Designing a minibinder for an RWD domain-containing protein

The target was an RWD domain-containing protein from Hymenolepis diminuta.

Target sequence: MSLLEFEMVGIKSAIESEDQMQYEYVDDTSSQFVIQRVFARPVTYIFHIPSNYPREIPTFQYIGEEARLVNSVNAFPDTDRTLTRLFLRVIFLDYLRYNIPFPDCFMAIDPIFYLYLQNQYESSTE

Starting binder: RRRRERIQAVLDEYFRQMDAVYERALEEIDDDEEFFEYIMTEQRRLSREAIGAIAAISGGDPLLRKVARVLQ

Computed backbone of the complex, before any changes:
């Protein structure tokens, strides 16, 4: 099993369990992972997976009515070197923006990175 | 509380260590399955060390117990 295969199993399973933001799976290829958030203002998230991943890191694109605001405030960090980290950061910010508790199904994908995100972003609100 | 700063330092070090593990694996391992197993083995070891350090700082935080249980 490859790292990417392992990551995709975890991410897809969590999306199927989650029911608050109503993420829906749209497309999955070797180069793209695409989901749509239906909650509130609909948004499409496109995760670009380079052909030599994990040697090169994945990138993120945000399409929807909120795209301009997100891109201007949350620069896409190129320090999230795995698909899991990038995915979790993106959706963590969704839950934070709408003040909804981050669900256990996503926390379980990478619990230490969840602690990192919580410690990084929750302390900045004080 | 200065606990948050100390916890942040442990987490920063964990991710620095994990990124070094990825870099070493990329230099030395070509096989996808070998690469994955190496990463997961090191992640398991380093995450246990990080959680232990954080537990020593926070003194039994319920969230940390939950995270530790998931990691096992």
């Amino acid at each position: 099993m490859s790292l990417l295969e392992f990551e995709m199993v975890g991410i897809k399973s969590a999306i199927e369990s989650e029911d608050q933001m109503q993420y829906e799976y749209v497309d999955d290829t070797s180069s793209q992972f695409v989901i749509q958030r239906v909650f509130a203002r609909p948004v499409t998230y496109i995760f670009h997976i380079p052909s030599n991943y994990p040697r090169e890191i994945p990138t993120f694109q945000y399409i929807g009515e909120e795209a301009r605001l997100v891109n201007s405030v949350n620069a896409f960090p190129d320090t999230d070197r795995t698909l899991t980290r990038l995915f979790l950061r993106v959706i963590f910010l969704d839950y934070l923006r709408y003040n909804i508790p981050f669900p256990d199904c996503f926390m379980a994908i990478d619990p230490i990175f969840y602690l990192y995100l919580q410690n990084q972003y929750e302390s900045s609100t004080e | 509380r200065r606990r948050r700063e100390r916890i942040q330092a442990v987490l920063d070090e964990y991710f620095r260590q994990m990124d070094a593990v990825y870099e070493r694996a990329l230099e030395e391992i070509d096989d996808d399955e070998e690469f994955f197993e190496y990463i997961m083995t090191e992640q398991r070891r380093l995450s246990r060390e990080a959680i232990g350090a954080i537990a020593a700082i926070s003194g039994g935080d319920p969230l940390l117990r939950k995270v530790a249980r998931v990691l096992q």

All structures and binding effects here were predicted by computer, not measured.

1. The first round made binder mutations Q8G and F35Q. The predicted hold on the target was neither tighter nor looser, so the starting design remained the incumbent, or best so far. Gly8 gave up a hydrogen bond to target Asn119, and Gln35 lost the packing against target Pro54. Neither contact seemed essential.

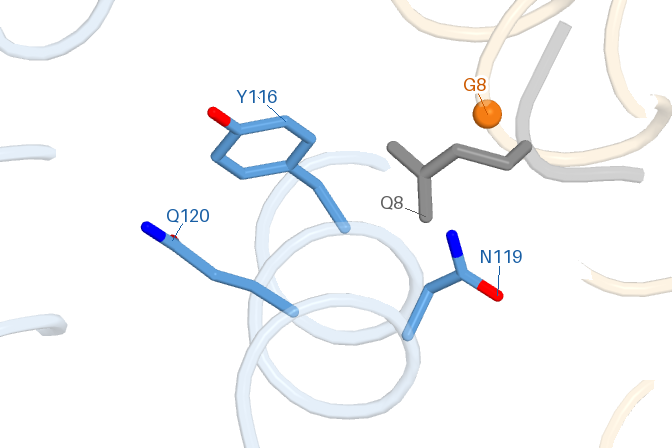
Q8G near target Tyr116, Asn119 and Gln120, with the old side chain gray, the new one orange and target residues blue. These views use one predicted model apiece and draw its polar contacts as dashes; the discussion ignores those that don't recur across predictions.

2. E33S and L71F, placed in the incumbent, left predicted binding where it was and were dropped. Ser33 gained a hydrogen bond to the backbone of target Met1. Phe71 kept leucine's contact with target Pro111 but lost Ile112, so the larger side chain reached no more surface.

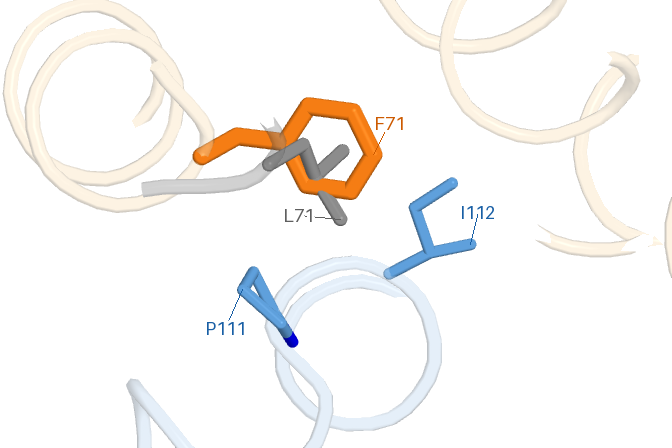
L71F beside target Pro111 and Ile112.

3. F35I and V67M presumably put the binder on par with the incumbent, which stayed. Ile35 only grazed target Arg55, and Met67 lost valine's packing on target Pro111 and Leu115. Binder Ile54 picked up Leu115, perhaps compensating.

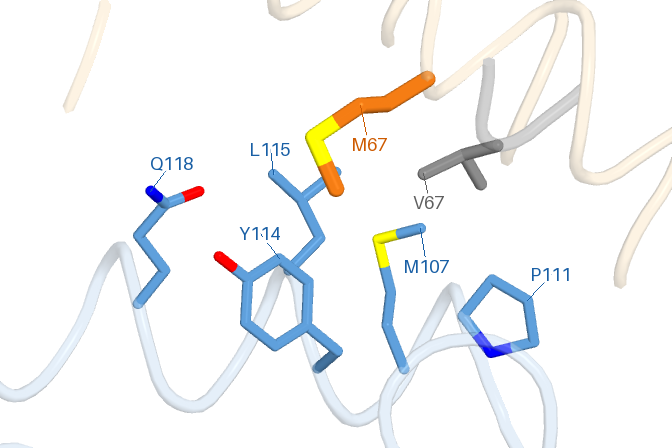
V67M near target Met107, Pro111 and Leu115.

4. Next came R1S and K66R. The modelled hold was tighter, and this became the incumbent. Binder position 1 had no stable target contact before or after. On the third helix, Arg66 kept lysine's salt bridge to target Asp104 and packing on Met107, adding a hydrogen bond to the backbone of Phe102. Arginine's branched tip can serve several partners, a plausible explanation, though neither mutation was tested alone.

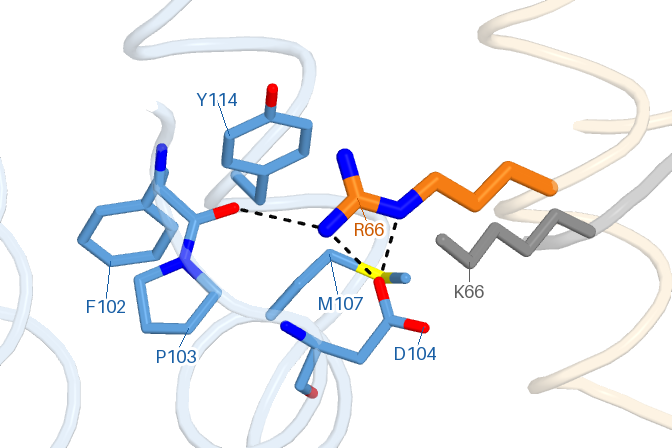
K66R with target Phe102, Asp104 and Met107.

5. Y22R and F36L shifted predicted binding unfavorably and were discarded. Binder Phe36 had covered target Met1, Ser2, Leu3 and Phe6, while leucine reached only Leu3. Arg22 hydrogen-bonded to the target backbone at Pro54 and Arg55, but put a positive charge beside target Arg81. Lost packing and repulsion may both have contributed.

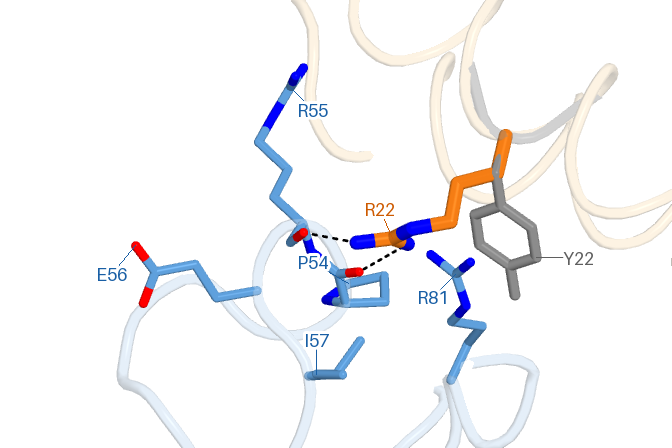
Y22R near target Pro54, Arg55 and Arg81, with the old binder laid onto the new pose.

6. F15M and F36E presumably made the binder inferior to the incumbent, which stayed. Met15 kept most of phenylalanine's contacts but lost target Arg85. Glu36 hydrogen-bonded to the backbone of target Leu3 and touched Pro54, an apparently poor exchange for the ring's broad packing. As in round 5, binder Leu26 lost its backbone hydrogen bond to target Arg55.

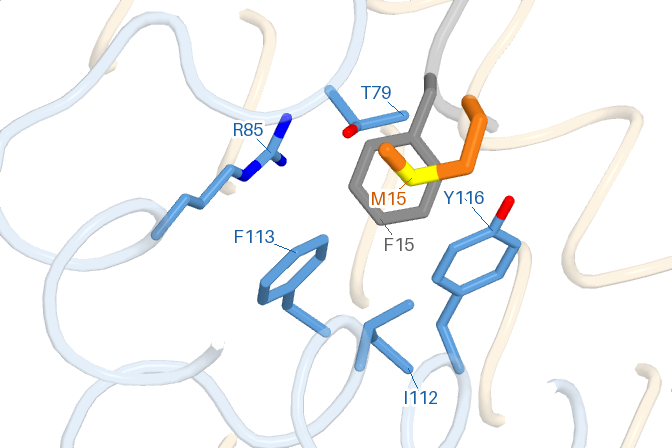
F15M among target Thr79, Arg85, Phe113 and Tyr116.

7. With L26F and L71Y, the computed hold was about the same, and neither was kept. Phe26 reproduced leucine's packing on target Pro54 and Arg55 and its backbone hydrogen bond, which needs no particular side chain. Tyr71 still rested on target Pro111. The rings found no new partners.

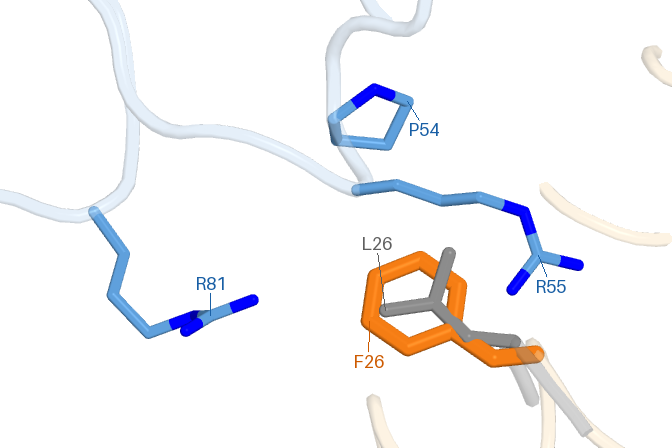
L26F beside target Pro54 and Arg55.

8. Y22K and F36N shifted predicted binding sharply for the worse and were rejected. Lys22 lost tyrosine's packing on target Arg81 and Thr82. Asn36 touched target Ser2 and Pro54 and hydrogen-bonded to the backbone of Leu3, but left Met1 and Phe6. Binder Leu26 again lost its backbone bond. All three losing pairs so far had removed Phe36, suggesting that its ring helped seat this end of the binder.

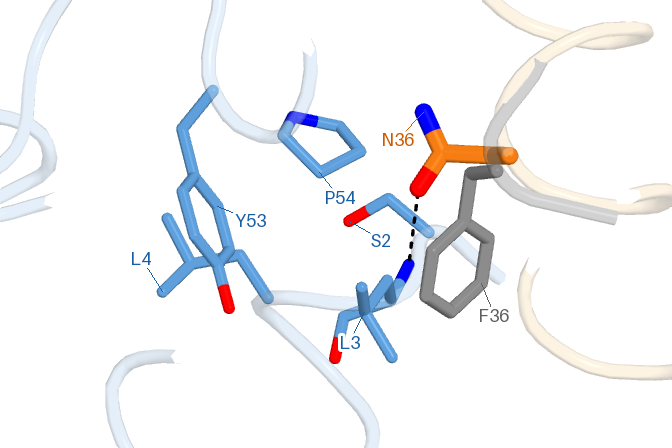
F36N near target Ser2, Leu3 and Pro54, with the old binder laid onto the new pose.

9. Q8M and R66Y were expected to bind on par with the incumbent and were set aside. Met8 traded the hydrogen bond to target Asn119 for packing on Tyr116 and Gln120. Tyr66 kept target Met107 but lost arginine's polar bonds. New contacts, including a salt bridge from binder Asp19 to target Arg85, may have offset that loss.

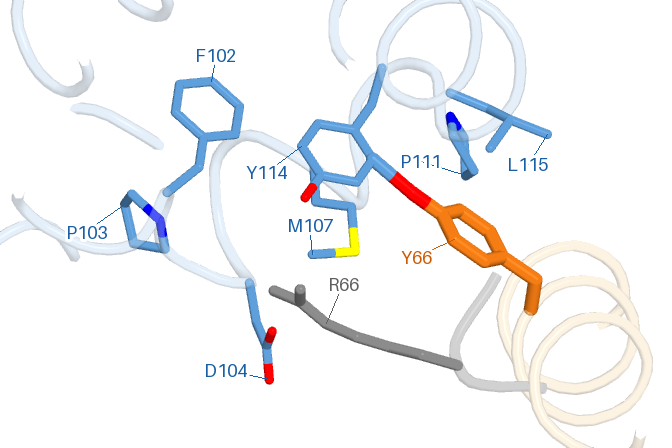
R66Y near target Phe102, Asp104 and Met107.

10. This round tried D12R and M40F. The predicted hold was looser, so the incumbent stood. Arg12 gained a hydrogen bond to target Tyr116, but Phe40 barely reached target Phe6, against which methionine had packed. A flexible chain may fit there better than a rigid ring, although the charge reversal at binder position 12 could also have mattered.

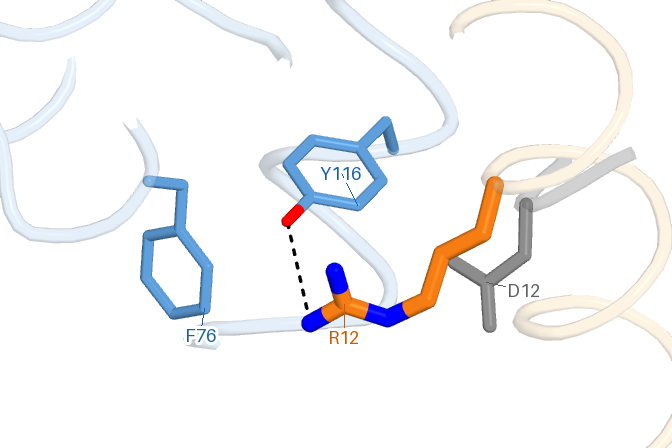
D12R with target Phe76 and Tyr116.

11. R4K and E33M left computed binding unchanged and were not adopted. Lys4 still packed on target Asn119 but lost arginine's hydrogen bonds to it and its reach to Ser123 and Ser124. Met33 lost a hydrogen bond to the backbone of target Met1. These contacts near the target's two ends appeared to count for little.

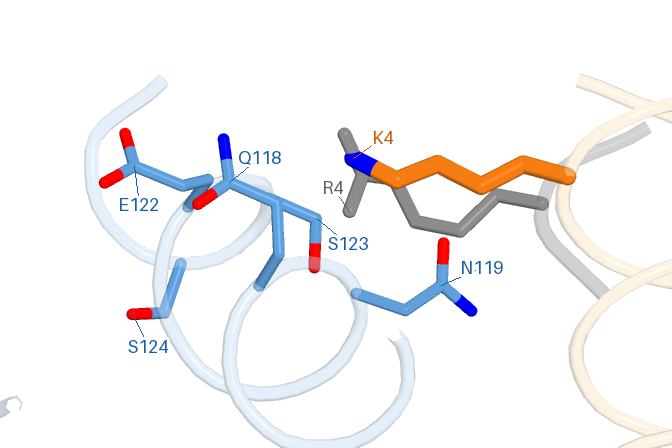
R4K near target Asn119, Ser123 and Ser124.

12. L11F and F15L presumably left the binder level with the incumbent, which stayed. Phe11 added target Ile112 and Asn119 to leucine's contacts with Leu115 and Tyr116. Leu15 kept target Phe113 and Tyr116 but lost Thr79 and Arg85. Moving the ring one turn along the first helix may simply have redistributed the packing.

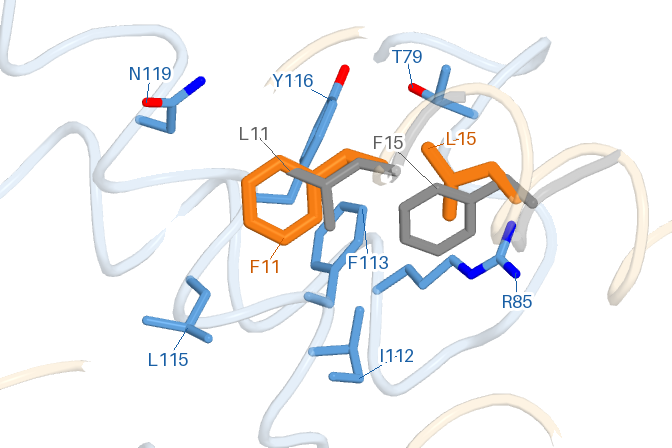
L11F and F15L facing target Ile112, Phe113, Leu115 and Tyr116.

13. R4K returned, now with L63I. The modelled hold was neither tighter nor looser, and both were dropped. This time Lys4 hydrogen-bonded to the backbone of target Asn119 and Glu122. Ile63 kept target Gln118 but lost leucine's packing on Tyr114 and Leu115, at no evident net cost.

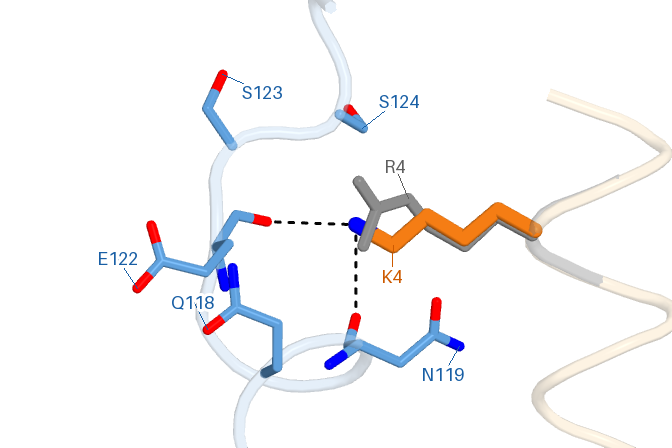
R4K near target Asn119 and Glu122.

14. R4D and M18Y left predicted binding where it was, and the incumbent stayed. Asp4 made just a hydrogen bond to target Ser124, while Tyr18 packed on target Arg85, which methionine had only brushed. Even a reversed charge seemed tolerable at binder position 4.

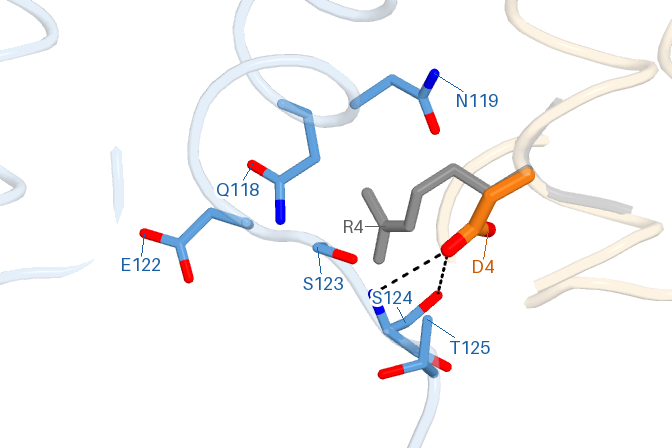
R4D near target Asn119 and Ser124.

15. Y22W and F35I were expected to match the incumbent and were not carried forward. Trp22 kept target Arg81 and Thr82 and added Leu3 and Pro54. Meanwhile, Ile35 and binder Leu26 lost their packing on target Pro54, so gains and losses may have cancelled.

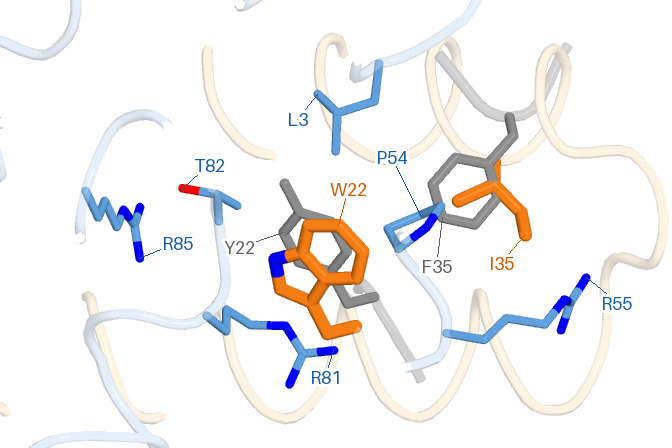
Y22W and F35I near target Leu3, Pro54, Arg81 and Thr82.

16. Then came Y22I and V70E. The predicted hold was tighter, making this the incumbent. Ile22 kept target Arg81 but lost Thr82, and Glu70 packed on target Met107, Ala108 and Pro111, as valine had. Those contacts do not explain the gain. However, binder Asp19 and Glu23 formed salt bridges with target Arg85 and Arg81, respectively. The smaller residue at 22 may have made room, though such bridges had also appeared in rounds without a gain.

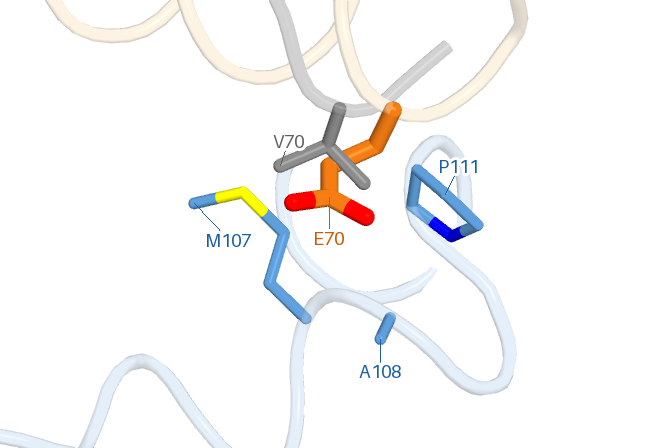
V70E against target Met107, Ala108 and Pro111.

17. Q8E and E23R shifted predicted binding very unfavorably and were discarded. Glu8 lost the hydrogen bond to target Asn119. Arg23 replaced a salt bridge to target Arg81 with two nearby positive charges, and binder Ile22 lost that arginine too. Since glycine and methionine had been tolerated at position 8, repulsion was the likelier cause, though Glu8's new charge could not be cleared of blame.

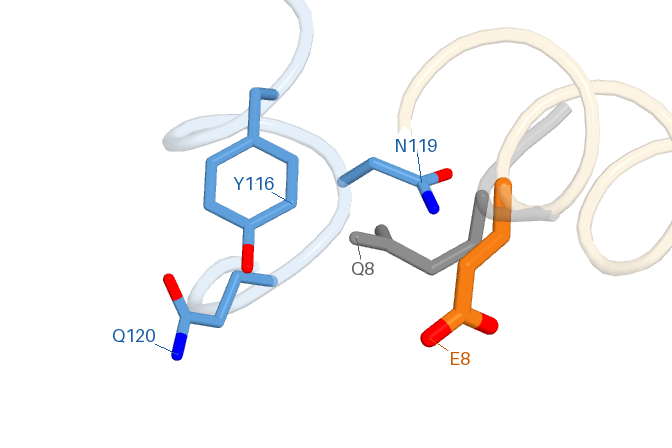
Q8E near target Tyr116, Asn119 and Gln120.

The best design was that of round 16, carrying R1S, Y22I, K66R and V70E. It was predicted to bind far better than the start, with a confidently modelled interface.

Final binder: SRRRERIQAVLDEYFRQMDAVIERALEEIDDDEEFFEYIMTEQRRLSREAIGAIAAISGGDPLLRRVARELQ

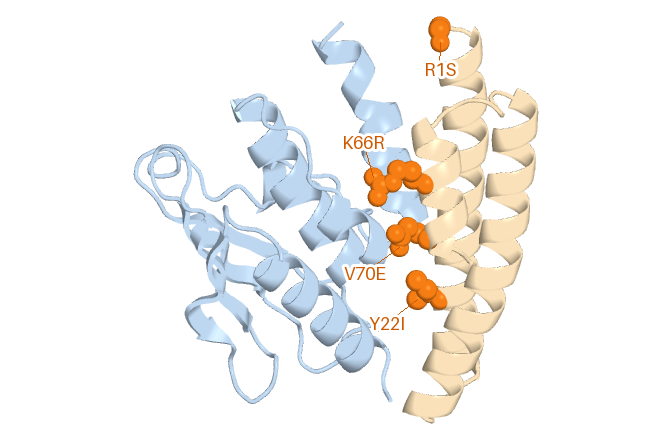
The final complex, with the target pale blue, the binder pale orange and side chains that differ from the start as orange spheres.

What does this target want? The predictions favor hydrophobic cover on two patches. Binder Phe36 and Met40 covered the one around target Leu3 and Phe6, and every pair that replaced either did worse. Binder Leu11, Tyr14, Phe15, Ile51, Leu63, Val67 and Leu71 covered the stretch from target Pro111 to Tyr116, where several nonpolar swaps were tolerated without improving anything.

They also favor complementary charges: acids at binder positions 19 and 23 facing target Arg85 and Arg81, an uncharged, hydrophobic residue at 22, and arginine at 66 facing target Asp104. Binder position 70 accepted glutamate, and positions 4, 33 and 35 were forgiving. Because mutations always came in pairs, these preferences remain inferences, but the clearest things to avoid are a positive charge at binder position 22 or 23 and a smaller or polar replacement for Phe36.